The target is thioredoxin from Eubacteriales.

Target sequence: MSERIIHATVANFDELVKKDGLCLVDFWANWCGPCKMLAPVIEQYVGENKDITVLKVDVDEEEALARRFGIMSIPTLILFKDGSEVAKDVGYKNLQQLNMFVENNK

Starting minibinder sequence: QDFERELERILRENRDSEARRAAIDRLIDELRADYRGVLEASDEAREYRFQITMAAYQLAEIPDWPGSSAWRQAREAFRRLRELLRAFLRAQ

All structures and binding changes described here are predictions of a computational model, not experimental observations.

## Trial 1: R32K

Q: What happens when lysine replaces R32, on the binder's second helix?

A: R32K ranks about the same as the starting design, which stays in place. The arginine forms a salt bridge with target E63, whereas the lysine only grazes that residue. The bridge therefore seems to contribute little.

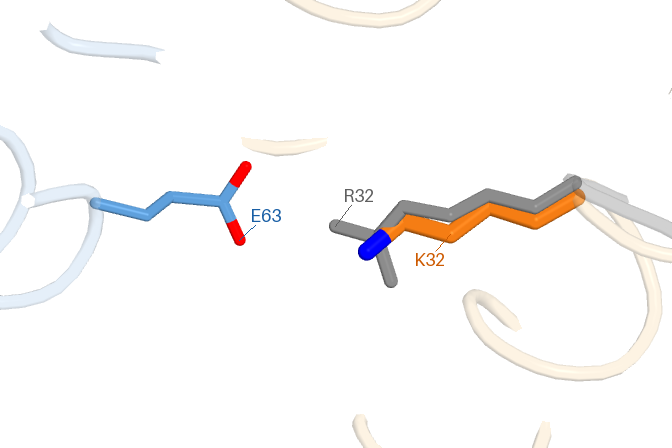
R32K beside target E63, with the old side chain in gray, the new one in orange and the target residue in blue. In every panel, a dashed line is a polar contact in that particular model; the text counts only contacts that most of the models share.

## Trial 2: R46K

Q: How does the same exchange fare at R46, on the binder's third helix?

A: R46K ranks better and becomes the best design so far. Both side chains rest against W31, in a target loop, so the contacts do not explain the gain. Lysine's slimmer tip may fit more easily beside the tryptophan ring.

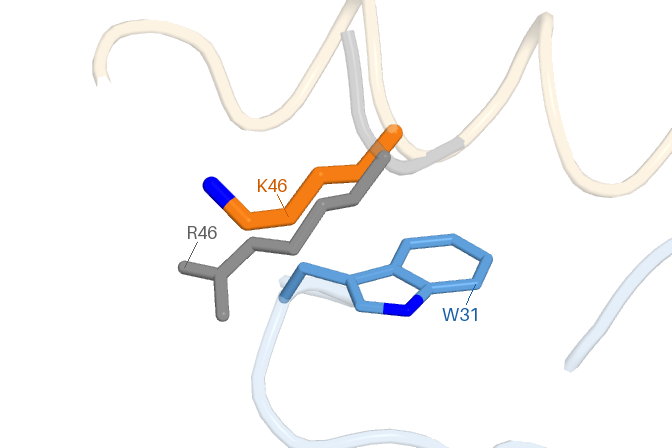
R46K next to target W31.

## Trial 3: D43E

Q: What does lengthening an acidic side chain on the third helix, with D43E, do?

A: D43E ranks lower and is dropped. The glutamate keeps the aspartate's contact with target W31 and adds a salt bridge to target K36. An exposed charge pair often gains little over contact with water, and the longer chain may be a poorer fit here.

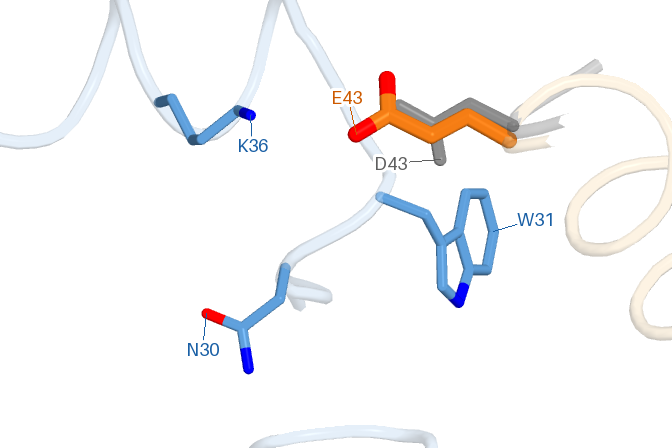
D43E with target N30, W31 and K36.

## Trial 4: D43V/Y57W

Q: What comes of D43V/Y57W, which makes two sites on the third helix more hydrophobic?

A: The pair is expected to reduce affinity and is not kept. Binder V43 still lies against target W31, while W57 keeps the tyrosine's contact with target R67 and also reaches E63. Binder D25 gains a salt bridge to target R67, but binder F50 loses target I71, and binder M54 loses target E63 and R67. The lost packing may outweigh the additions, though neither substitution can be blamed individually.

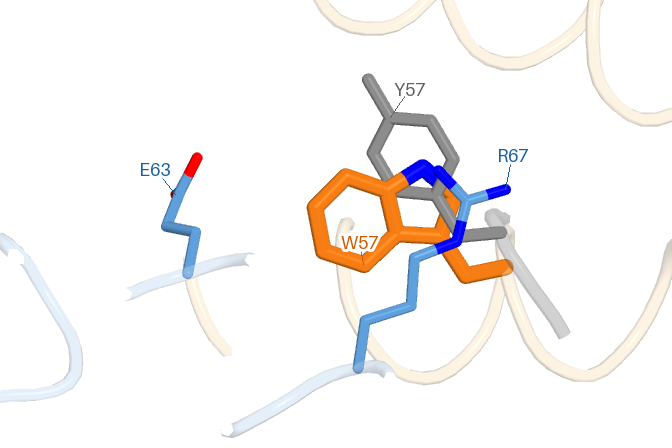
Y57W with target E63 and R67.

## Trial 5: R32F

Q: How does an aromatic ring do at binder position 32?

A: R32F ranks worse, so arginine stays. The salt bridge to target E63 disappears, and the phenylalanine finds no lasting partner on the target. Binder R49 also loses its salt bridge to target D60. Since lysine gives up the E63 bridge at no apparent cost, the likelier causes are this second loss or a greasy ring left near an acidic surface.

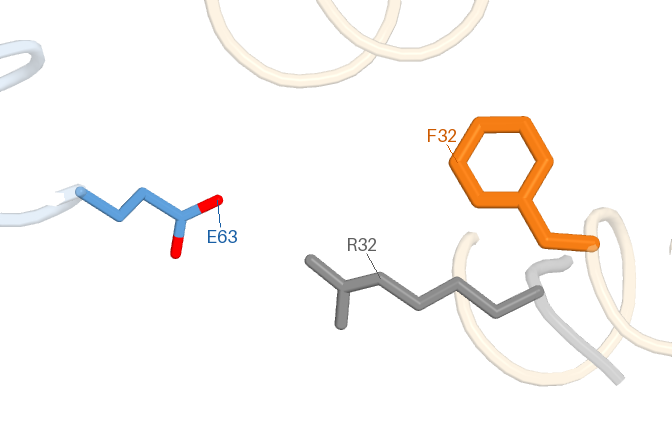
R32F near target E63.

## Trial 6: F50L

Q: What if F50, in the middle of the binder's third helix, becomes leucine?

A: F50L is predicted to be severely damaging and is discarded. The phenylalanine nestles among target W31, V59, I71 and I74, a hydrophobic patch formed by loops, and leucine reaches only I74. Binder M54 also loses target E63, and binder Q58 loses target M72. A new hydrogen bond from binder E47 to target S73 does not compensate. Leucine apparently lacks the breadth to span this patch.

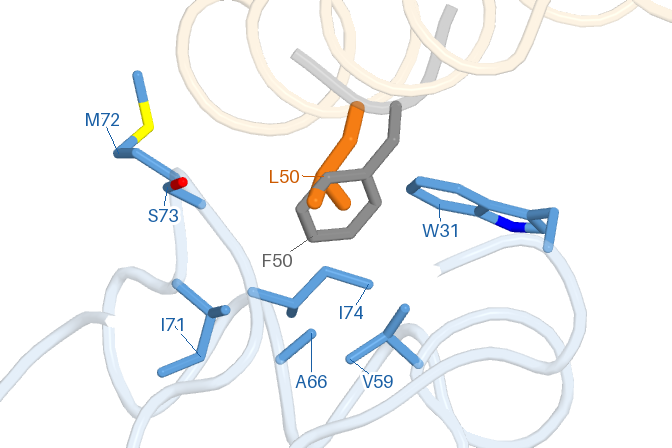
F50L among target W31, V59, I71, I74 and their neighbors.

## Trial 7: Q51K

Q: Does Q51K, one position along the same helix, make a difference?

A: Q51K is predicted to be tolerated, with no clear gain, and is not adopted. The glutamine only brushes target M72, while the lysine donates a hydrogen bond to its backbone. That bond may just repay the cost of taking water away from a charged group.

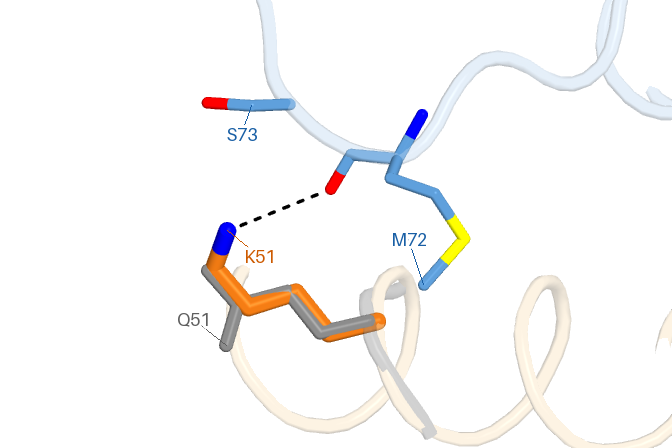
Q51K with target M72 and S73.

## Trial 8: F50L/A55G

Q: How does F50L behave alongside A55G, also on the third helix?

A: F50L/A55G ranks far lower, and neither substitution is kept. Leucine again holds only I74 of the target's hydrophobic patch, and binder Q58 again loses target M72. Binder position 55 hardly meets M72 as either alanine or glycine. Glycine can loosen a helix, but F50L alone is enough to produce a large drop.

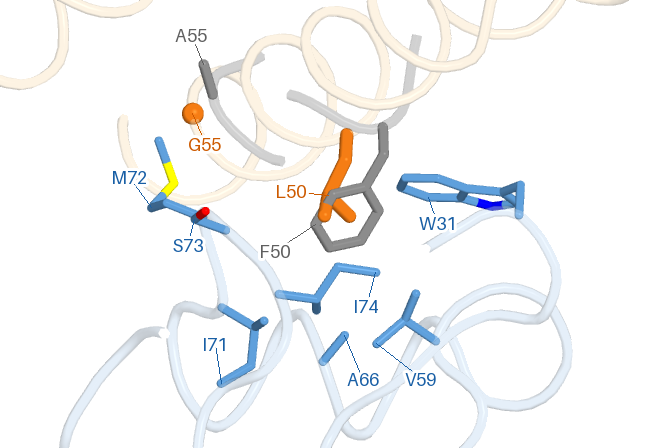
F50L/A55G with target residues including W31, V59, I71, M72 and I74.

## Trial 9: K46R/Q73M

Q: What is the effect of K46R/Q73M, which restores the original arginine and puts methionine on the binder's fourth helix?

A: The combination ranks worse and is set aside. Binder R46 stays against target W31 and adds a salt bridge to target D60, while binder M73 settles against target M72, which the glutamine only skims. These added contacts do not explain the decline. Undoing the favorable R46K is a plausible cause, but the effect of Q73M is not isolated.

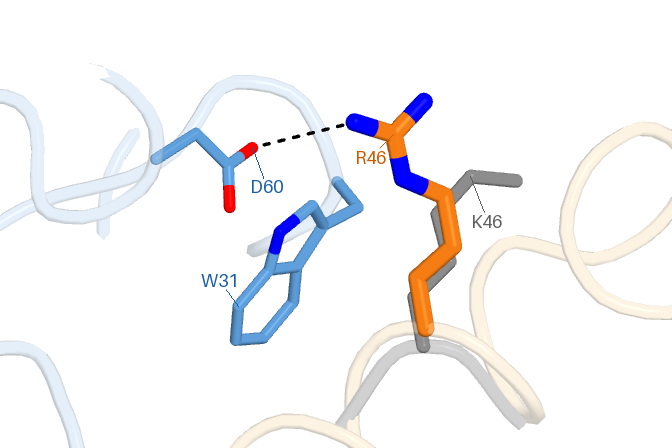
K46R with target W31 and D60.

## Trial 10: R32F/D43Q

Q: Where does the design land when R32F is joined by D43Q?

A: R32F/D43Q ranks far worse and is dropped. As before, binder F32 has no stable target contact, and the salt bridges to target E63 and from binder R49 to target D60 are lost. Binder Q43 still leans on target W31. The fall is larger than with R32F alone, suggesting that glutamine adds a penalty, perhaps because it shares glutamate's extra length.

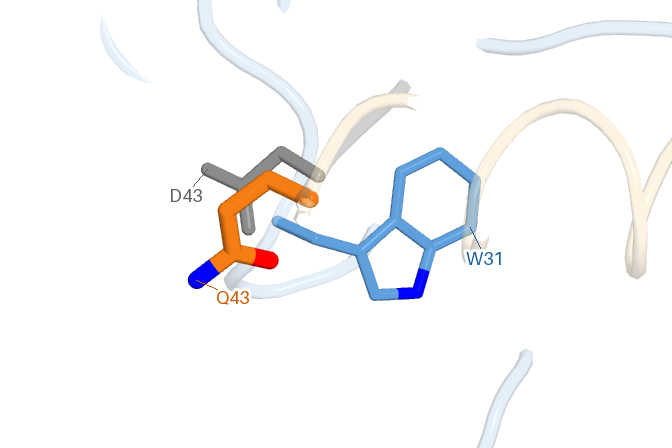
D43Q beside target W31.

## Trial 11: Q58E

Q: What happens when Q58E turns an amide into an acid late in the third helix?

A: Q58E is expected to reduce affinity sharply, so glutamine stays. It lies against target M72, which the glutamate scarcely reaches. Binder M54 also loses target R67, although binder Y57 gains packing and a hydrogen bond with target E63, and binder E61 pairs with R67. Glutamine and glutamate are nearly the same shape, so the likely problem is a negative charge beside the target's nonpolar methionine.

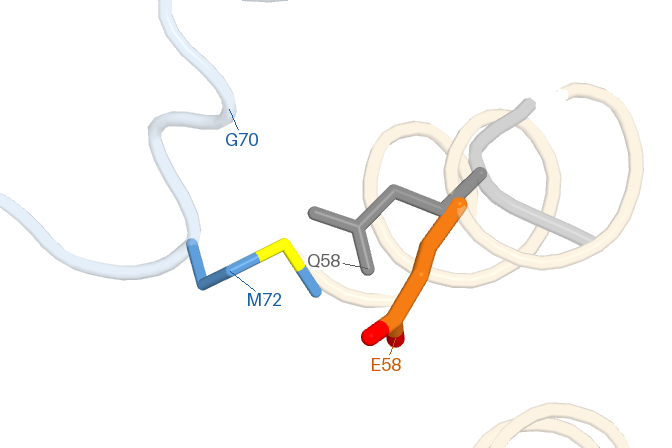
Q58E with target G70 and M72.

## Trial 12: D25Y

Q: How does the design respond to D25Y, on the second helix?

A: D25Y ranks lower and is not retained. The aspartate has no consistent target contact, and the tyrosine only grazes target R67. Binder Y57 gains packing and a hydrogen bond with target E63, while binder M54 loses R67. A similar trade accompanies Q58E, hinting that the methionine's packing is worth more than those new contacts.

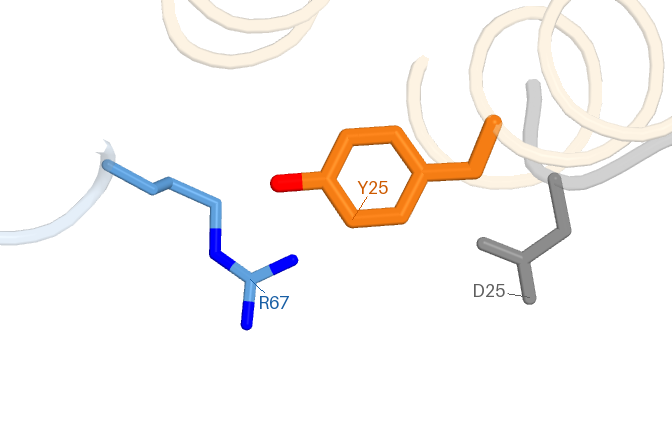
D25Y near target R67, with the old binder laid onto the new pose.

## Trial 13: R32N/F50S

Q: What do two small polar side chains, R32N/F50S, do to the design?

A: The pair ranks about level with the best design so far and does not replace it. Binder N32 hydrogen bonds to target E63 in place of the salt bridge, and S50 trades the hydrophobic patch for a hydrogen bond to target D60.

The whole binder also shifts. Its D25 and I28 engage target R67, its D43 and K46 leave target W31, and its R49 parts from target D60. This different arrangement may compensate for the missing ring, so the result does not show that serine suits the original one.

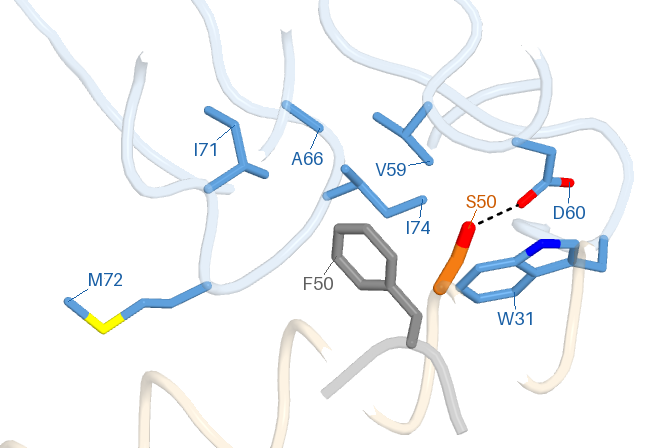
F50S with target residues including W31, V59, D60, I71 and I74.

## Trial 14: M54K

Q: What follows when M54K puts a positive charge one helical turn from binder F50?

A: M54K ranks far lower and is discarded. The methionine fits against target E63, A66, R67 and M72, whereas with lysine the binder cannot be placed reliably, leaving no new contacts to interpret. Lysine is similarly long and flexible, but burying its charge close to target R67 is probably costly.

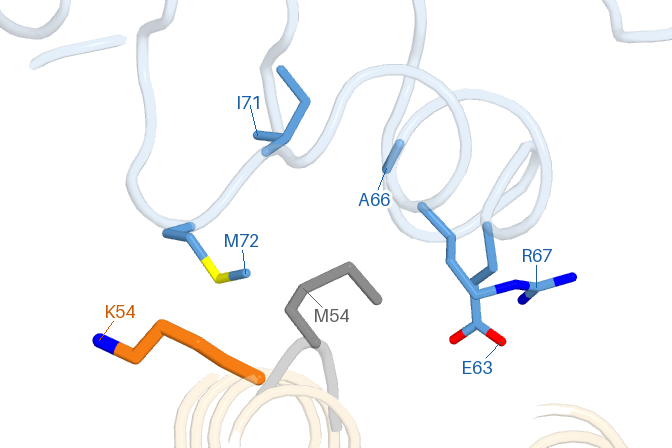
M54K with target E63, A66, R67, I71 and M72.

## Trial 15: F50N

Q: How does asparagine fare in place of binder F50?

A: F50N is predicted to be highly damaging, and phenylalanine stays. Without the ring that spans target W31, V59, I71 and I74, this variant has no dependable predicted binding arrangement. A small polar amide is presumably a poor match for that patch, and no compensating shift emerges as it does with R32N/F50S.

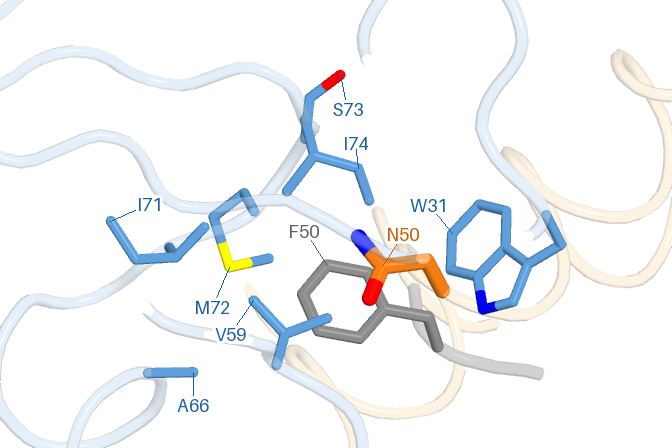
F50N with target W31, V59, I71, I74 and nearby residues.

## Trial 16: M54N/Q58T

Q: What results from shortening two side chains on the third helix with M54N/Q58T?

A: This design ranks far worse and is not carried forward. Binder N54 makes a hydrogen bond to the backbone of target I71 in place of methionine's broad packing, and T58 loses glutamine's hold on target M72. Binder F50 picks up contact with M72, but that is evidently not enough. Lost packing probably explains the drop, though the share of each substitution is unknown.

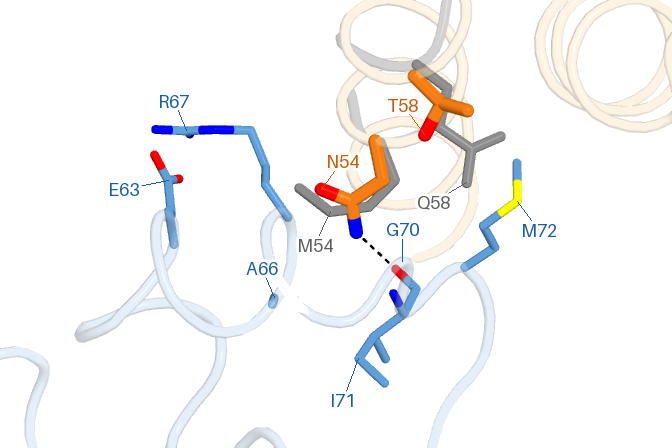
M54N/Q58T with target E63, A66, R67, G70, I71 and M72.

## Trial 17: D43N

Q: Does it matter if D43N removes the charge at binder position 43 while keeping its size?

A: D43N leaves the ranking essentially unchanged, and aspartate is retained. Both residues sit against target W31. Since the designs with glutamate, glutamine or valine here all rank lower, shape may matter more than charge, although the last two come with other substitutions.

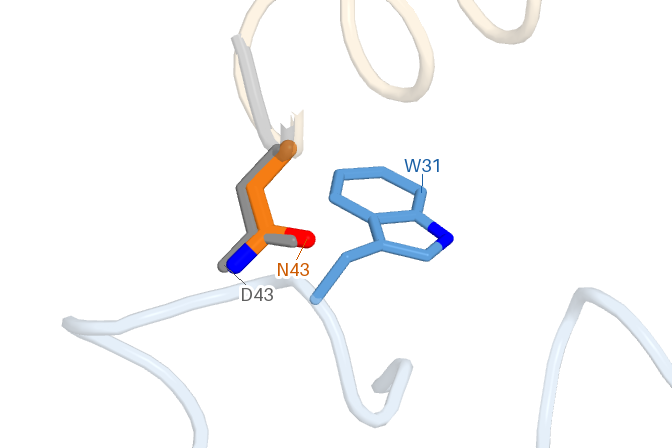
D43N beside target W31.

## Trial 18: R32K/E47R

Q: What happens when R32K is paired with E47R, a charge reversal on the third helix?

A: R32K/E47R is expected to enhance affinity and becomes the best design so far. Binder K32 gives up the salt bridge to target E63 and has no regular partner, while R47 lies against target W31, as the glutamate does before it. R32K alone is neutral in the starting design, which points toward E47R, though that substitution is not tested by itself. A positive side chain can interact favorably with tryptophan's electron-rich ring, which could explain the gain.

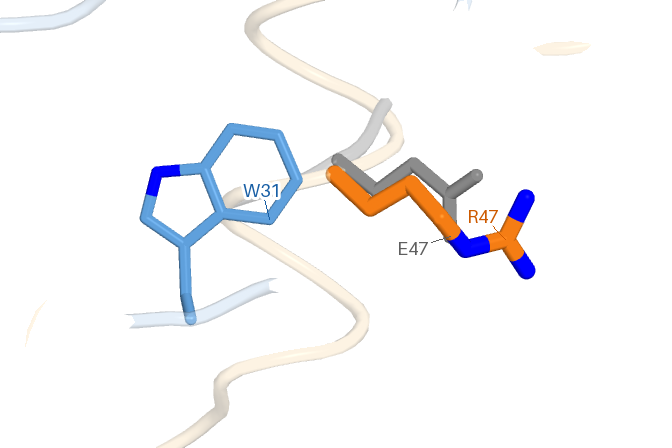
E47R against target W31.

## Trial 19: K46Q

Q: With arginine now next door, what does K46Q do?

A: K46Q ranks about the same, so lysine stays. The glutamine keeps the contact with target W31. Elsewhere, binder F50 trades target S73 for M72, binder M54 loses target I71, and binder Q73 loses a hydrogen bond to the backbone of target M72. A positive charge at position 46 seems dispensable, at least with binder R47 present.

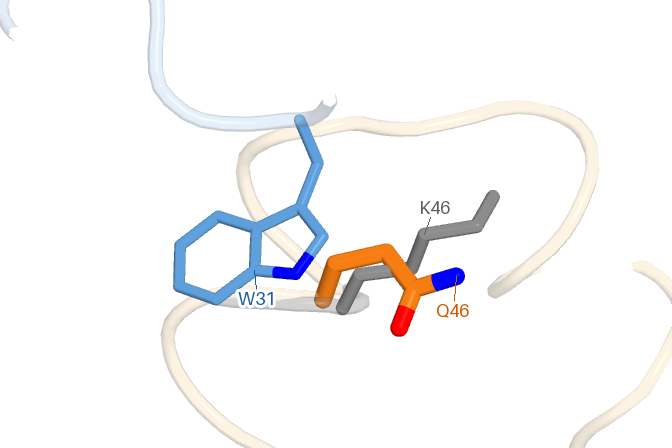
K46Q next to target W31.

## The final design

The best design overall comes from trial 18 and carries R32K/R46K/E47R. It ranks far higher than the starting design, and its interface is predicted with confidence.

Final sequence: QDFERELERILRENRDSEARRAAIDRLIDELKADYRGVLEASDEAKRYRFQITMAAYQLAEIPDWPGSSAWRQAREAFRRLRELLRAFLRAQ

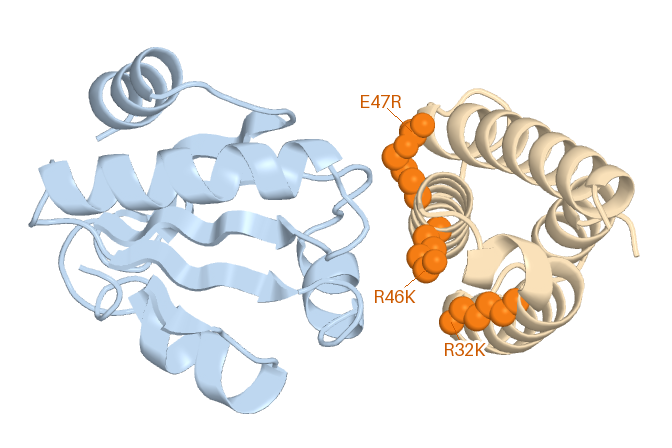
The final complex, with the target in pale blue, the binder in pale orange and the R32K/R46K/E47R side chains as orange spheres.

## What this target wants from a binder

The predictions favor an interface carried by the binder's third helix, with two hydrophobic anchors. Phenylalanine at position 50 spans target W31, V59, I71, S73 and I74, and methionine at 54 fits among target E63, A66, R67, I71 and M72. Beside them, a neutral glutamine at 58 is favored against target M72. In the final model, binder Q73 also meets M72, binder Y57 rests on target R67, and binder R49 pairs with target D60.

Around target W31, the favored binder residues are a short aspartate or asparagine at 43, lysine or glutamine at 46, and probably arginine at 47. Position 32 accepts arginine or lysine and does not appear to need its salt bridge.

The predictions argue against shrinking either anchor or making it polar, a change that breaks even only in a design where the whole binder shifts. They also disfavor an acid at 58, a longer side chain at 43, and the aromatic rings tried at 25 and 32. New salt bridges and hydrogen bonds are no guarantee of a higher rank, and preserving the packing of binder F50, M54 and Q58 appears to count for more.